# Fitting a helical minibinder to a bacterial ArsR family regulator

The site on this bacterial ArsR family transcriptional regulator posed a problem of mixed chemistry. Aromatic and aliphatic side chains lay among acids, bases and serine-rich loops, so a binder had to cover greasy surface without stranding the polar groups beside it.

Target sequence, possibly a single domain of the protein: MSKLIEKFREKHKNVSSSKLVDEYYDLLSRIQECKKAKEFKKMLRYCQKSISLLEPLIEQTKKEFGVFDIRSIPAIEIGSIFWAIYGDEAQLLNLKEIIEFFPELEPWKKTIEKAFLMKDLAQRIYQYVKDNEGCLQKELKKALGVNEGRLISNVVYYMELVGKLERKKMGNTYALFCKIPPY

Starting design, a 70-residue minibinder: MSEAEKILYKKLKEALKKLKNSDDPEAKEFADDFKEILDDDDDDDDDDDERFFFYWRMFLMIKKVLKKSK

Backbone model:
């Protein structure tokens, strides 16, 4: 697939399509590349740009196909998680406003709701670990009064991934430590 | 598949047929090159989101080639 696509693109590079569709497609690729490379701040800048295109994209999709029912918007799905873990409330509020403004984005209302829960939980986990360095991950559910242990595990995973926490294996669980911020 | 995806693939096949039936040799070459990509497509690819927008780009390119060949 990709080798044939590269050959096709080079051979027909002078045939244009649509600036909007081309730009959105390029941003999808850039988001995935940054995620694989663990360049999360750069990835989020691409997510922000991709979200800024959603209004004209919805309009153009409905014009061309009569409906906007695509299954995935990676900028929302990936961006909401990482903005939540980084504690970027301003970006989450902006995303929430966009999702609530466009009826076509109804399927992502639960996504943004979950992101605010993840942001709250990440903040509470960070403070608890800061006050109790070496605490066990399995103890967080009871310590924080949270009913969803899987959500805790996911938030801890992302916090370690972005460098906010460090985990040391302790039998069937982990001891948790706050990472020293780089200066 | 979403409804937009079903509509896109139908439009794409119809546009490709028109392109292959053109008298313009460059349009026929474009059609042959793209058909090779389409026949090689695997629906189980991990990048399903990028596939929709890739084919939407291709459909728009075909439309421009068809206008040019008139």
């Amino acid at each position: 697939m990709s080798k044939l696509i590269e050959k096709f693109r080079e051979k027909h590079k002078n045939v244009s399509s649509s600036k909007l569709v081309d730009e959105y497609y390029d941003l999808l690729s850039r988001i995935q590349e940054c995620k694989k490379a663990k360049e999360f701040k750069k990835m989020l800048r691409y997510c922000q740009k991709s979200i800024s295109l959603l209004e004209p994209l919805i309009e153009q999709t409905k014009k061309e196909f009569g409906v906007f029912d695509i299954r995935s918007i990676p900028a929302i799905e990936i961006g909401s998680i990482f903005w939540a873990i980084y504690g970027d409330e301003a970006q989450l509020l902006n995303l929430k406003e966009i999702i609530e403004f466009f009826p076509e984005l109804e399927p992502w209302k639960k996504t943004i709701e979950k992101a605010f829960l993840m942001k709250d939980l990440a903040q509470r986990i960070y403070q608890y670990v800061k006050d109790n360095e070496g605490c066990l991950q399995k103890e967080l559910k009871k310590a924080l009064g949270v009913n969803e242990g899987r959500l805790i595990s996911n938030v801890v995973y992302y916090m370690e991934l972005v460098g906010k926490l460090e985990r040391k294996k302790m039998g069937n669980t982990y001891a948790l430590f706050c990472k020293i911020p780089p200066y | 598949m979403s409804e937009a995806e079903k509509i896109l693939y139908k439009k794409l096949k119809e546009a490709l047929k028109k392109l292959k039936n053109s008298d313009d040799p460059e349009a026929k070459e474009f059609a042959d090159d793209f058909k090779e990509i389409l026949d090689d497509d695997d629906d189980d690819d991990d990048d399903d989101d990028e596939r929709f927008f890739f084919y939407w780009r291709m459909f728009l390119m075909i439309k421009k080639v068809l206008k040019k060949s008139k």

The binder's first helix lay against target F65, its second against target L4, F8 and K11, and its third along a stretch that included target V21, Y25 and I70. All structures and binding effects were computational predictions, with no experimental measurement behind them.

Each step introduced mutations into the template, meaning the best design so far, and was judged against it. Mutations always refer to the binder, and the target's residues are labelled as such.

## 1. S2T and E50K

The pair S2T and E50K was predicted to improve binding. On helix 3, E50 had touched only target Y25, whereas the lysine lay along target Y25, L28 and S29 and hydrogen-bonded to that serine. Its long hydrocarbon stem and polar tip plausibly suited this mixed surface. Near the N-terminus, T2 kept the serine's contact with target D69 and added target R71. Either mutation could have contributed, and both entered the template.

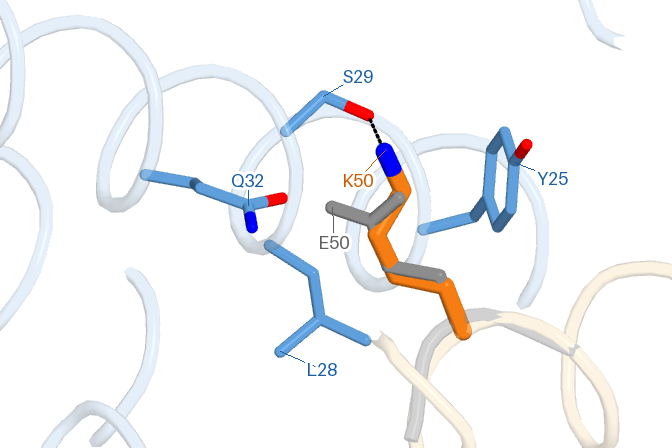
E50K beside target Y25, L28, S29 and Q32, with the old side chain gray, the new one orange and target residues blue. Dashes in these pictures mark polar contacts in a single prediction; the text follows the consensus of the predictions, so the two can differ.

## 2. F30H and E36Y

Together, F30H and E36Y were predicted to be neutral. On helix 2, F30 had rested on target F8 and H12, but histidine found no steady partner. Y36 only grazed target L4, which the glutamate had packed against. Binder E29 also lost its salt bridge to target K11. This part of helix 2 seemed forgiving, and the template was kept.

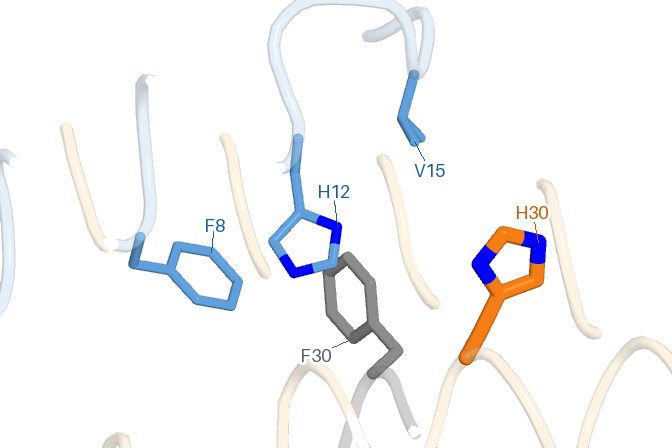
F30H with target F8, H12 and V15.

## 3. K50A and F52Y

With K50A and F52Y, predicted binding was weaker. Alanine, too short to follow the lysine's path, scarcely reached target Y25 and L28 and lost the hydrogen bond to target S29. Further along helix 3, Y52 retained the phenylalanine's contacts with target F65 and I70. Truncating K50 was the more visible cause, although the added hydroxyl might also have been costly. The salt bridge from binder K11 to target E64 disappeared too. Neither mutation was kept.

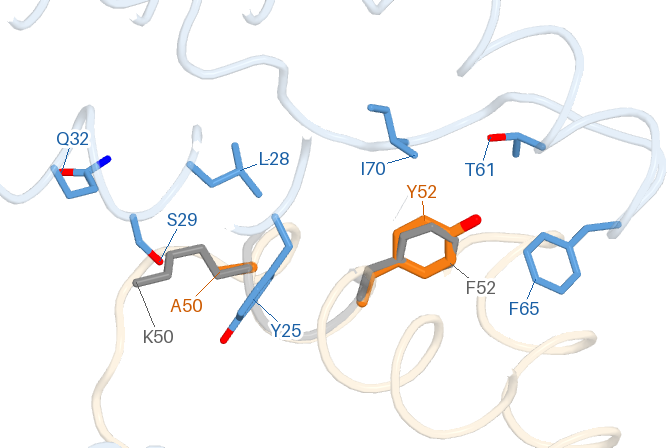
K50A and F52Y among target Y25, L28, S29, Q32, T61, F65 and I70.

## 4. F34Y and F52L

The modelled interface deteriorated with F34Y and F52L. On helix 2, Y34 lost the hold that phenylalanine had on target F8, while L52 made only marginal contact with target F65 and I70. Leucine is hydrophobic, but it probably lacked the reach and flat face of a ring. Binder D33 also lost its hydrogen bond to target H12. The pair was discarded.

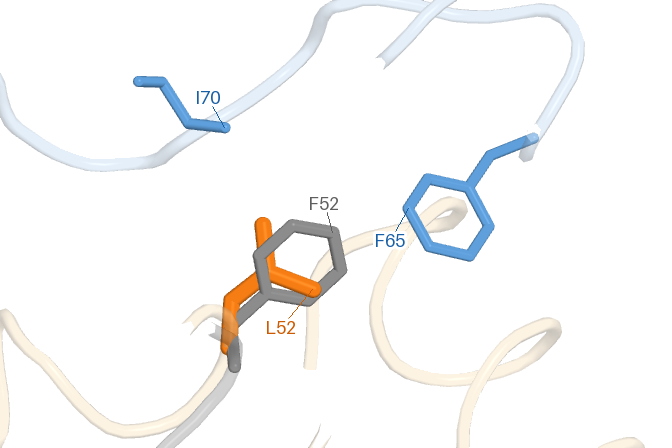
F52L next to target F65 and I70.

## 5. E36R and M61E

Predicted binding was about the same after E36R and M61E. The arginine left target L4. On helix 3, M61 had packed against target V15 and S17, and glutamate instead hydrogen-bonded to the side chain and backbone of target S17. It also came near the like-charged target D22, so repulsion and lost packing may have offset the new bonds. The template stood.

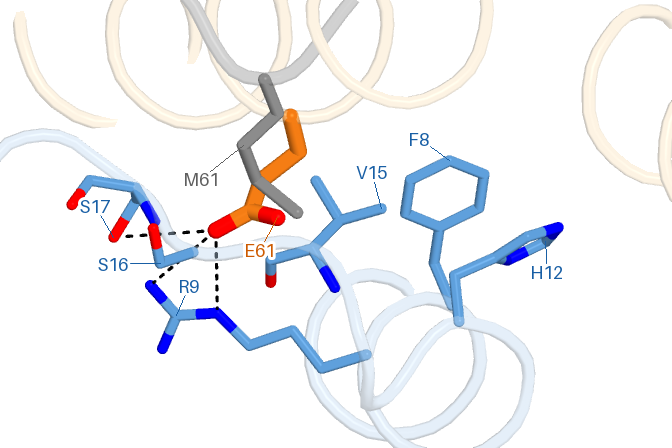
M61E with target F8, R9, H12, V15, S16 and S17.

## 6. D49E, F53K and K64R

The combination D49E, F53K and K64R was predicted to impair binding severely, and the complex could not be modelled with confidence. In the template, D49 hydrogen-bonded to target S72, and K64 to target S16 and S17. Between them on helix 3, F53 nestled among target Y24, Y25, L28, L57 and I70. Placing a charge in that hydrophobic pocket was the likeliest cause, since the other mutations preserved charge, but no reliable structure could confirm it. All three were dropped.

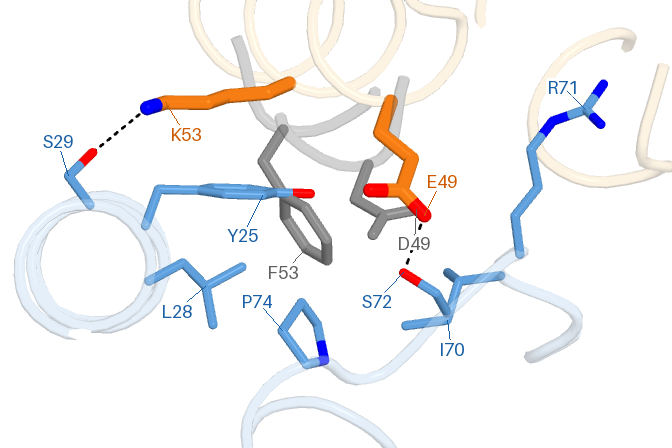
F53K and D49E near target Y25, L28, S29, I70, R71, S72 and P74.

## 7. F53T and F54Y

The design carrying F53T and F54Y was a poorer predicted binder. Of the pocket that F53 had filled, the small threonine reached only target Y25. Its neighbour Y54 still lay against target I5 and Y25, as phenylalanine had, which pointed to the underfilled pocket as the main cost. The bridge from binder K11 to target E64 was also lost, and the template remained.

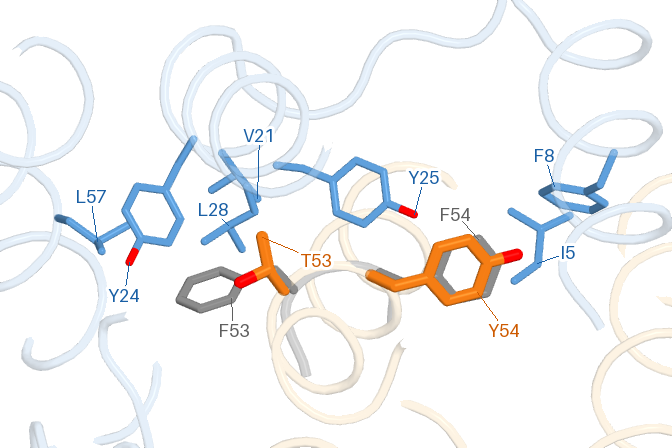
F53T and F54Y with target I5, F8, V21, Y24, Y25, L28 and L57.

## 8. L8W and R57L

Introducing L8W and R57L made predicted binding far weaker and left the binder's placement uncertain. L8 on helix 1 had packed against target F65, where tryptophan may have been too bulky. R57 on helix 3 had lain on target Y25 and formed a salt bridge with target D22, close to target R9. Leucine could offer those charged groups no polar partner. Either explanation remained an inference, and neither mutation was retained.

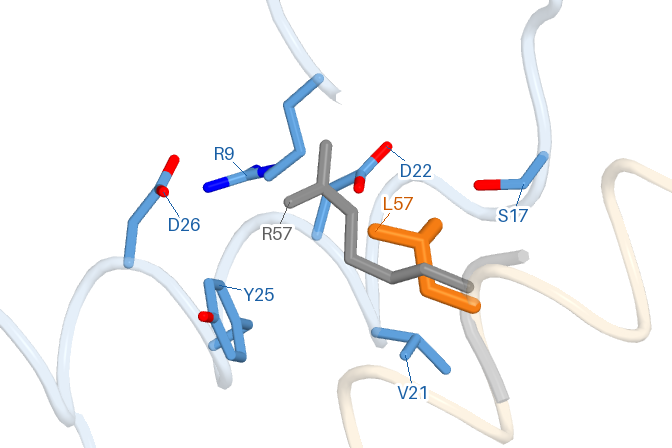
R57L facing target R9, S17, V21, D22, Y25 and D26.

## 9. I7S, F30Y and K63E

No clear change in predicted binding followed I7S, F30Y and K63E. On helix 1, serine still touched target F65, as isoleucine had. Y30 kept target H12 but lost target F8. K63 on helix 3 had only brushed target E64, and reversing its charge left it without a steady partner. These positions appeared tolerant, and the template was unchanged.

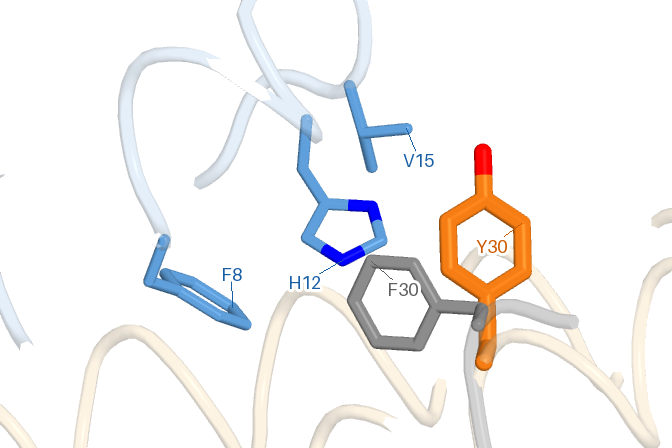
F30Y beside target F8, H12 and V15.

## 10. F53I, L60K and K63N

As a group, F53I, L60K and K63N were predicted to be deleterious. Isoleucine held target Y24, Y25 and L28 but fell short of target L57 and I70, suggesting that hydrophobicity alone could not replace the ring. K60 kept the leucine's contact with target S17, added target S18 and formed a salt bridge with target E64, while binder K11 lost its bridge to that acid. N63 made no lasting contact. The group was set aside.

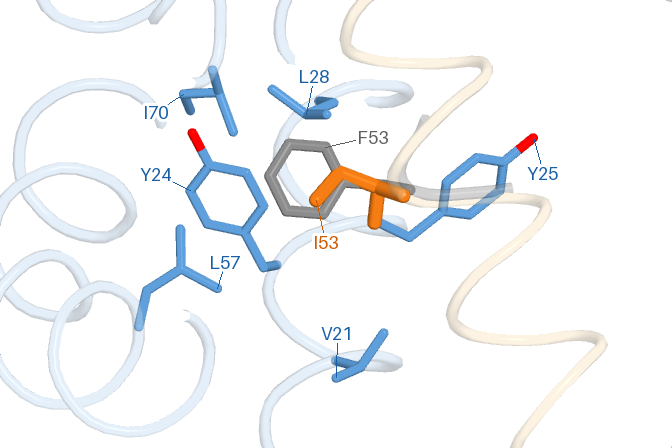
F53I among target V21, Y24, Y25, L28, L57 and I70.

## 11. L8V and D48Q

Predicted binding weakened with L8V and D48Q. On helix 3, glutamine hydrogen-bonded to target R71, which the aspartate had hardly touched. V8 still met target F65, but binder A4 lost contact with that ring and binder K11 lost its bridge to target E64. The shorter valine may have altered how helix 1 sat, outweighing the new bond. Both mutations were left behind.

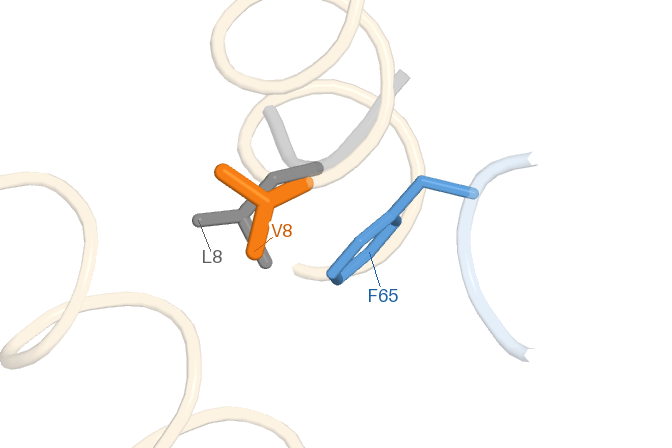
L8V against target F65.

## 12. I7V and E29D

The conservative pair I7V and E29D was predicted to be neutral. Valine maintained contact with target F65. On helix 2, aspartate gave up the glutamate's packing against target K11 but preserved the salt bridge, so either acid seemed adequate. The template was retained.

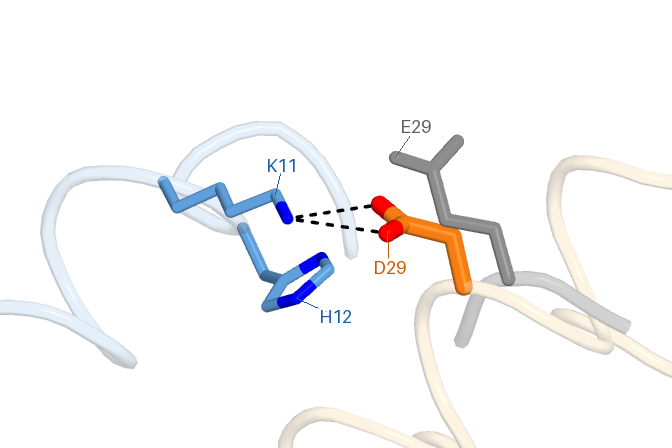
E29D with target K11 and H12.

## 13. I7F and F30T

Combining I7F and F30T was predicted to impair binding. F7 still touched target F65, and T30 lost target F8 and H12. H30 had shed the same contacts without a net penalty, so that loss alone was a poor explanation. The bridge from binder K11 to target E64 also vanished, perhaps disturbed by the larger residue at position 7, but the cause remained unclear. The pair was not adopted.

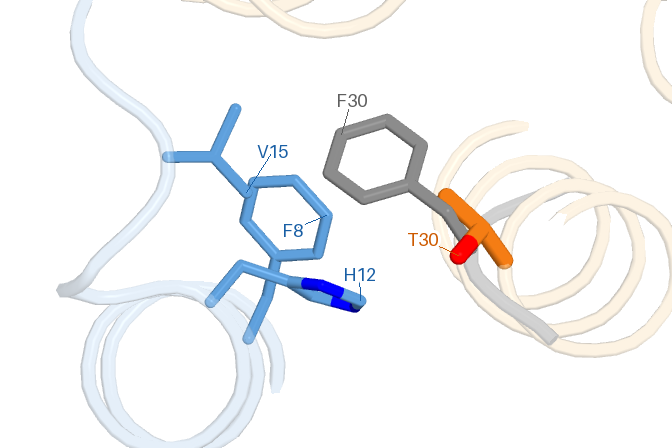
F30T near target F8, H12 and V15.

## 14. D49Y, R57K and K64F

The modelled interface improved with D49Y, R57K and K64F. Y49 traded the aspartate's hydrogen bond to target S72 for packing on target L28 and P74, nonpolar surfaces suited to a ring. F64 similarly exchanged hydrogen bonds to target S16 and S17 for packing on target V15 and S16. K57 preserved the salt bridge to target D22 and added contact with target V21, though it remained near the positive target R9. Binder D47 gained a hydrogen bond to target Q32. No single mutation could be credited, and all three joined the template.

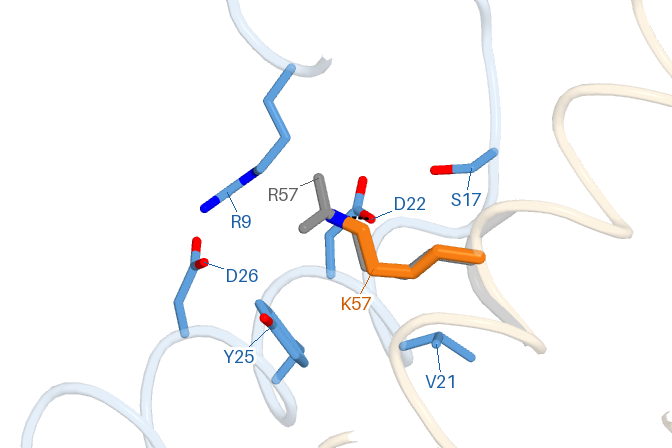
R57K with target R9, S17, V21, D22, Y25 and D26.

## 15. T2Y, A4H and K50N

A far poorer predicted binder resulted from T2Y, A4H and K50N, with no trustworthy model of the complex. In the template, T2 lay against target D69 and R71, while A4 on helix 1 touched target F65 and made a backbone hydrogen bond to target D69. Rings may have crowded this close approach. Asparagine was also probably too short to reproduce the reach of K50 across target Y25, L28, S29 and Q32. None was carried forward.

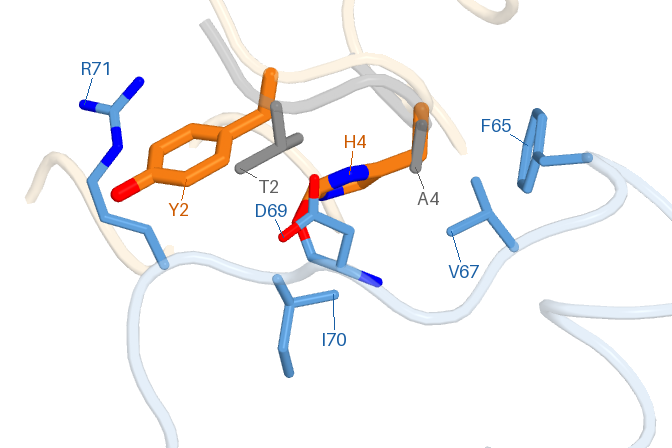
A4H and T2Y beside target F65, V67, D69, I70 and R71.

## 16. I7E and F64N

Predicted binding held roughly level with I7E and F64N. Even glutamate at position 7 stayed against target F65, although binder E3 and A4 lost some packing. N64 replaced the ring's contacts with hydrogen bonds to the side chain and backbone of target S16. This loop apparently accepted either polar or aromatic partners. The template kept I7 and F64.

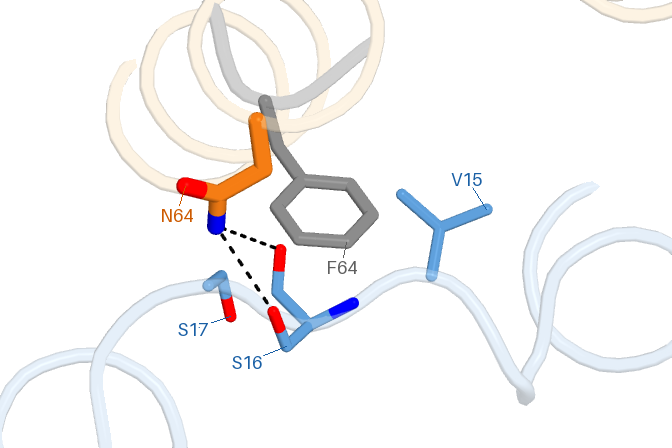
F64N with target V15, S16 and S17.

## 17. D44I and K57Q

Predicted binding was stronger with D44I and K57Q. In the loop before helix 3, D44 had lacked a steady partner, and isoleucine only grazed target I5. Q57 gave up the salt bridge and the contact with target V21, but stayed on target Y25 and hydrogen-bonded to both target R9 and D22. A neutral amide can donate and accept hydrogen bonds, so it plausibly served both charges while removing the repulsion from the arginine. Binder F54 gained packing on target R9, and F34 regained target F8. Both mutations were kept, their separate shares unresolved.

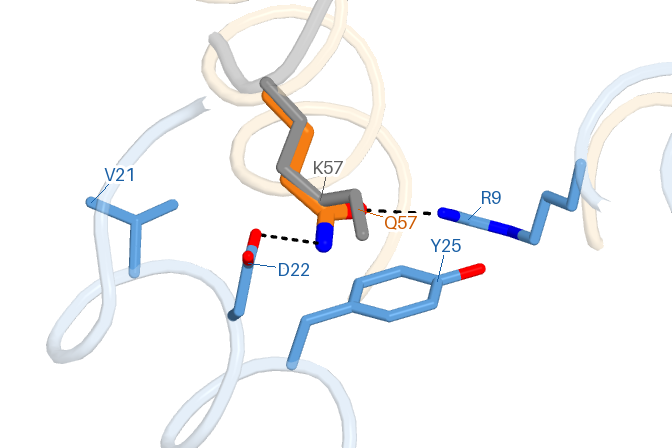
K57Q with target R9, V21, D22 and Y25.

## The resulting design

The best design came from step 17 and differed from the start by S2T, D44I, D49Y, E50K, R57Q and K64F. Its predicted binding was much stronger than that of the starting design, and its interface was modelled with confidence.

Final sequence: MTEAEKILYKKLKEALKKLKNSDDPEAKEFADDFKEILDDDDDIDDDDYKRFFFYWQMFLMIKFVLKKSK

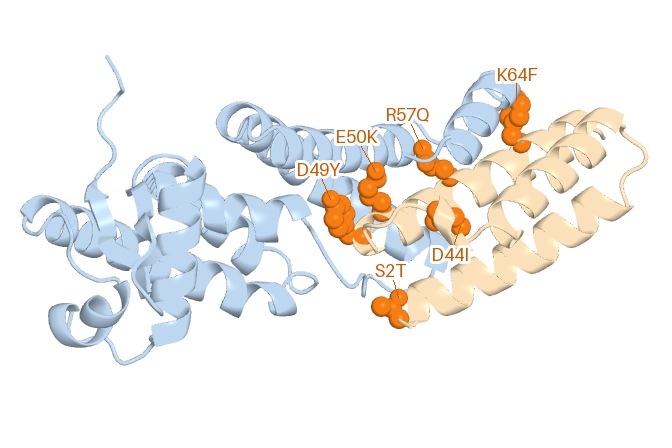
The whole final complex, with the target pale blue, the binder pale orange and the side chains that differ from the start as orange spheres.

## What this target wants from a binder

The predictions favored an aromatic core on helix 3. F53 filled the pocket of target Y24, Y25, L28, L57 and I70, and F52 covered target F65 and I70. Every design that replaced either was a poorer predicted binder, though always alongside other mutations. W56, never varied, spanned target V21, Q60, T61, E64 and F65, while F34 and I37 on helix 2 covered target F8.

Around that core, the predictions favored a long lysine at 50, a tyrosine at 49 over target L28 and P74, and a polar residue at 57, with glutamine fitting between target R9 and D22. On the N-terminal side, they favored small residues at 2 and 4 and leucine at 8. The salt bridge from binder K11 to target E64 seemed worth preserving, since its loss repeatedly accompanied weaker predicted binding. Positions 7, 30, 36, 63 and 64 allowed more variety, although the pairing of F7 with T30 was disfavored.

The changes to avoid, by these predictions, were a charged or smaller residue at 53, a shortened side chain at 50, a purely hydrophobic one at 57, and added bulk at 2, 4 or 8.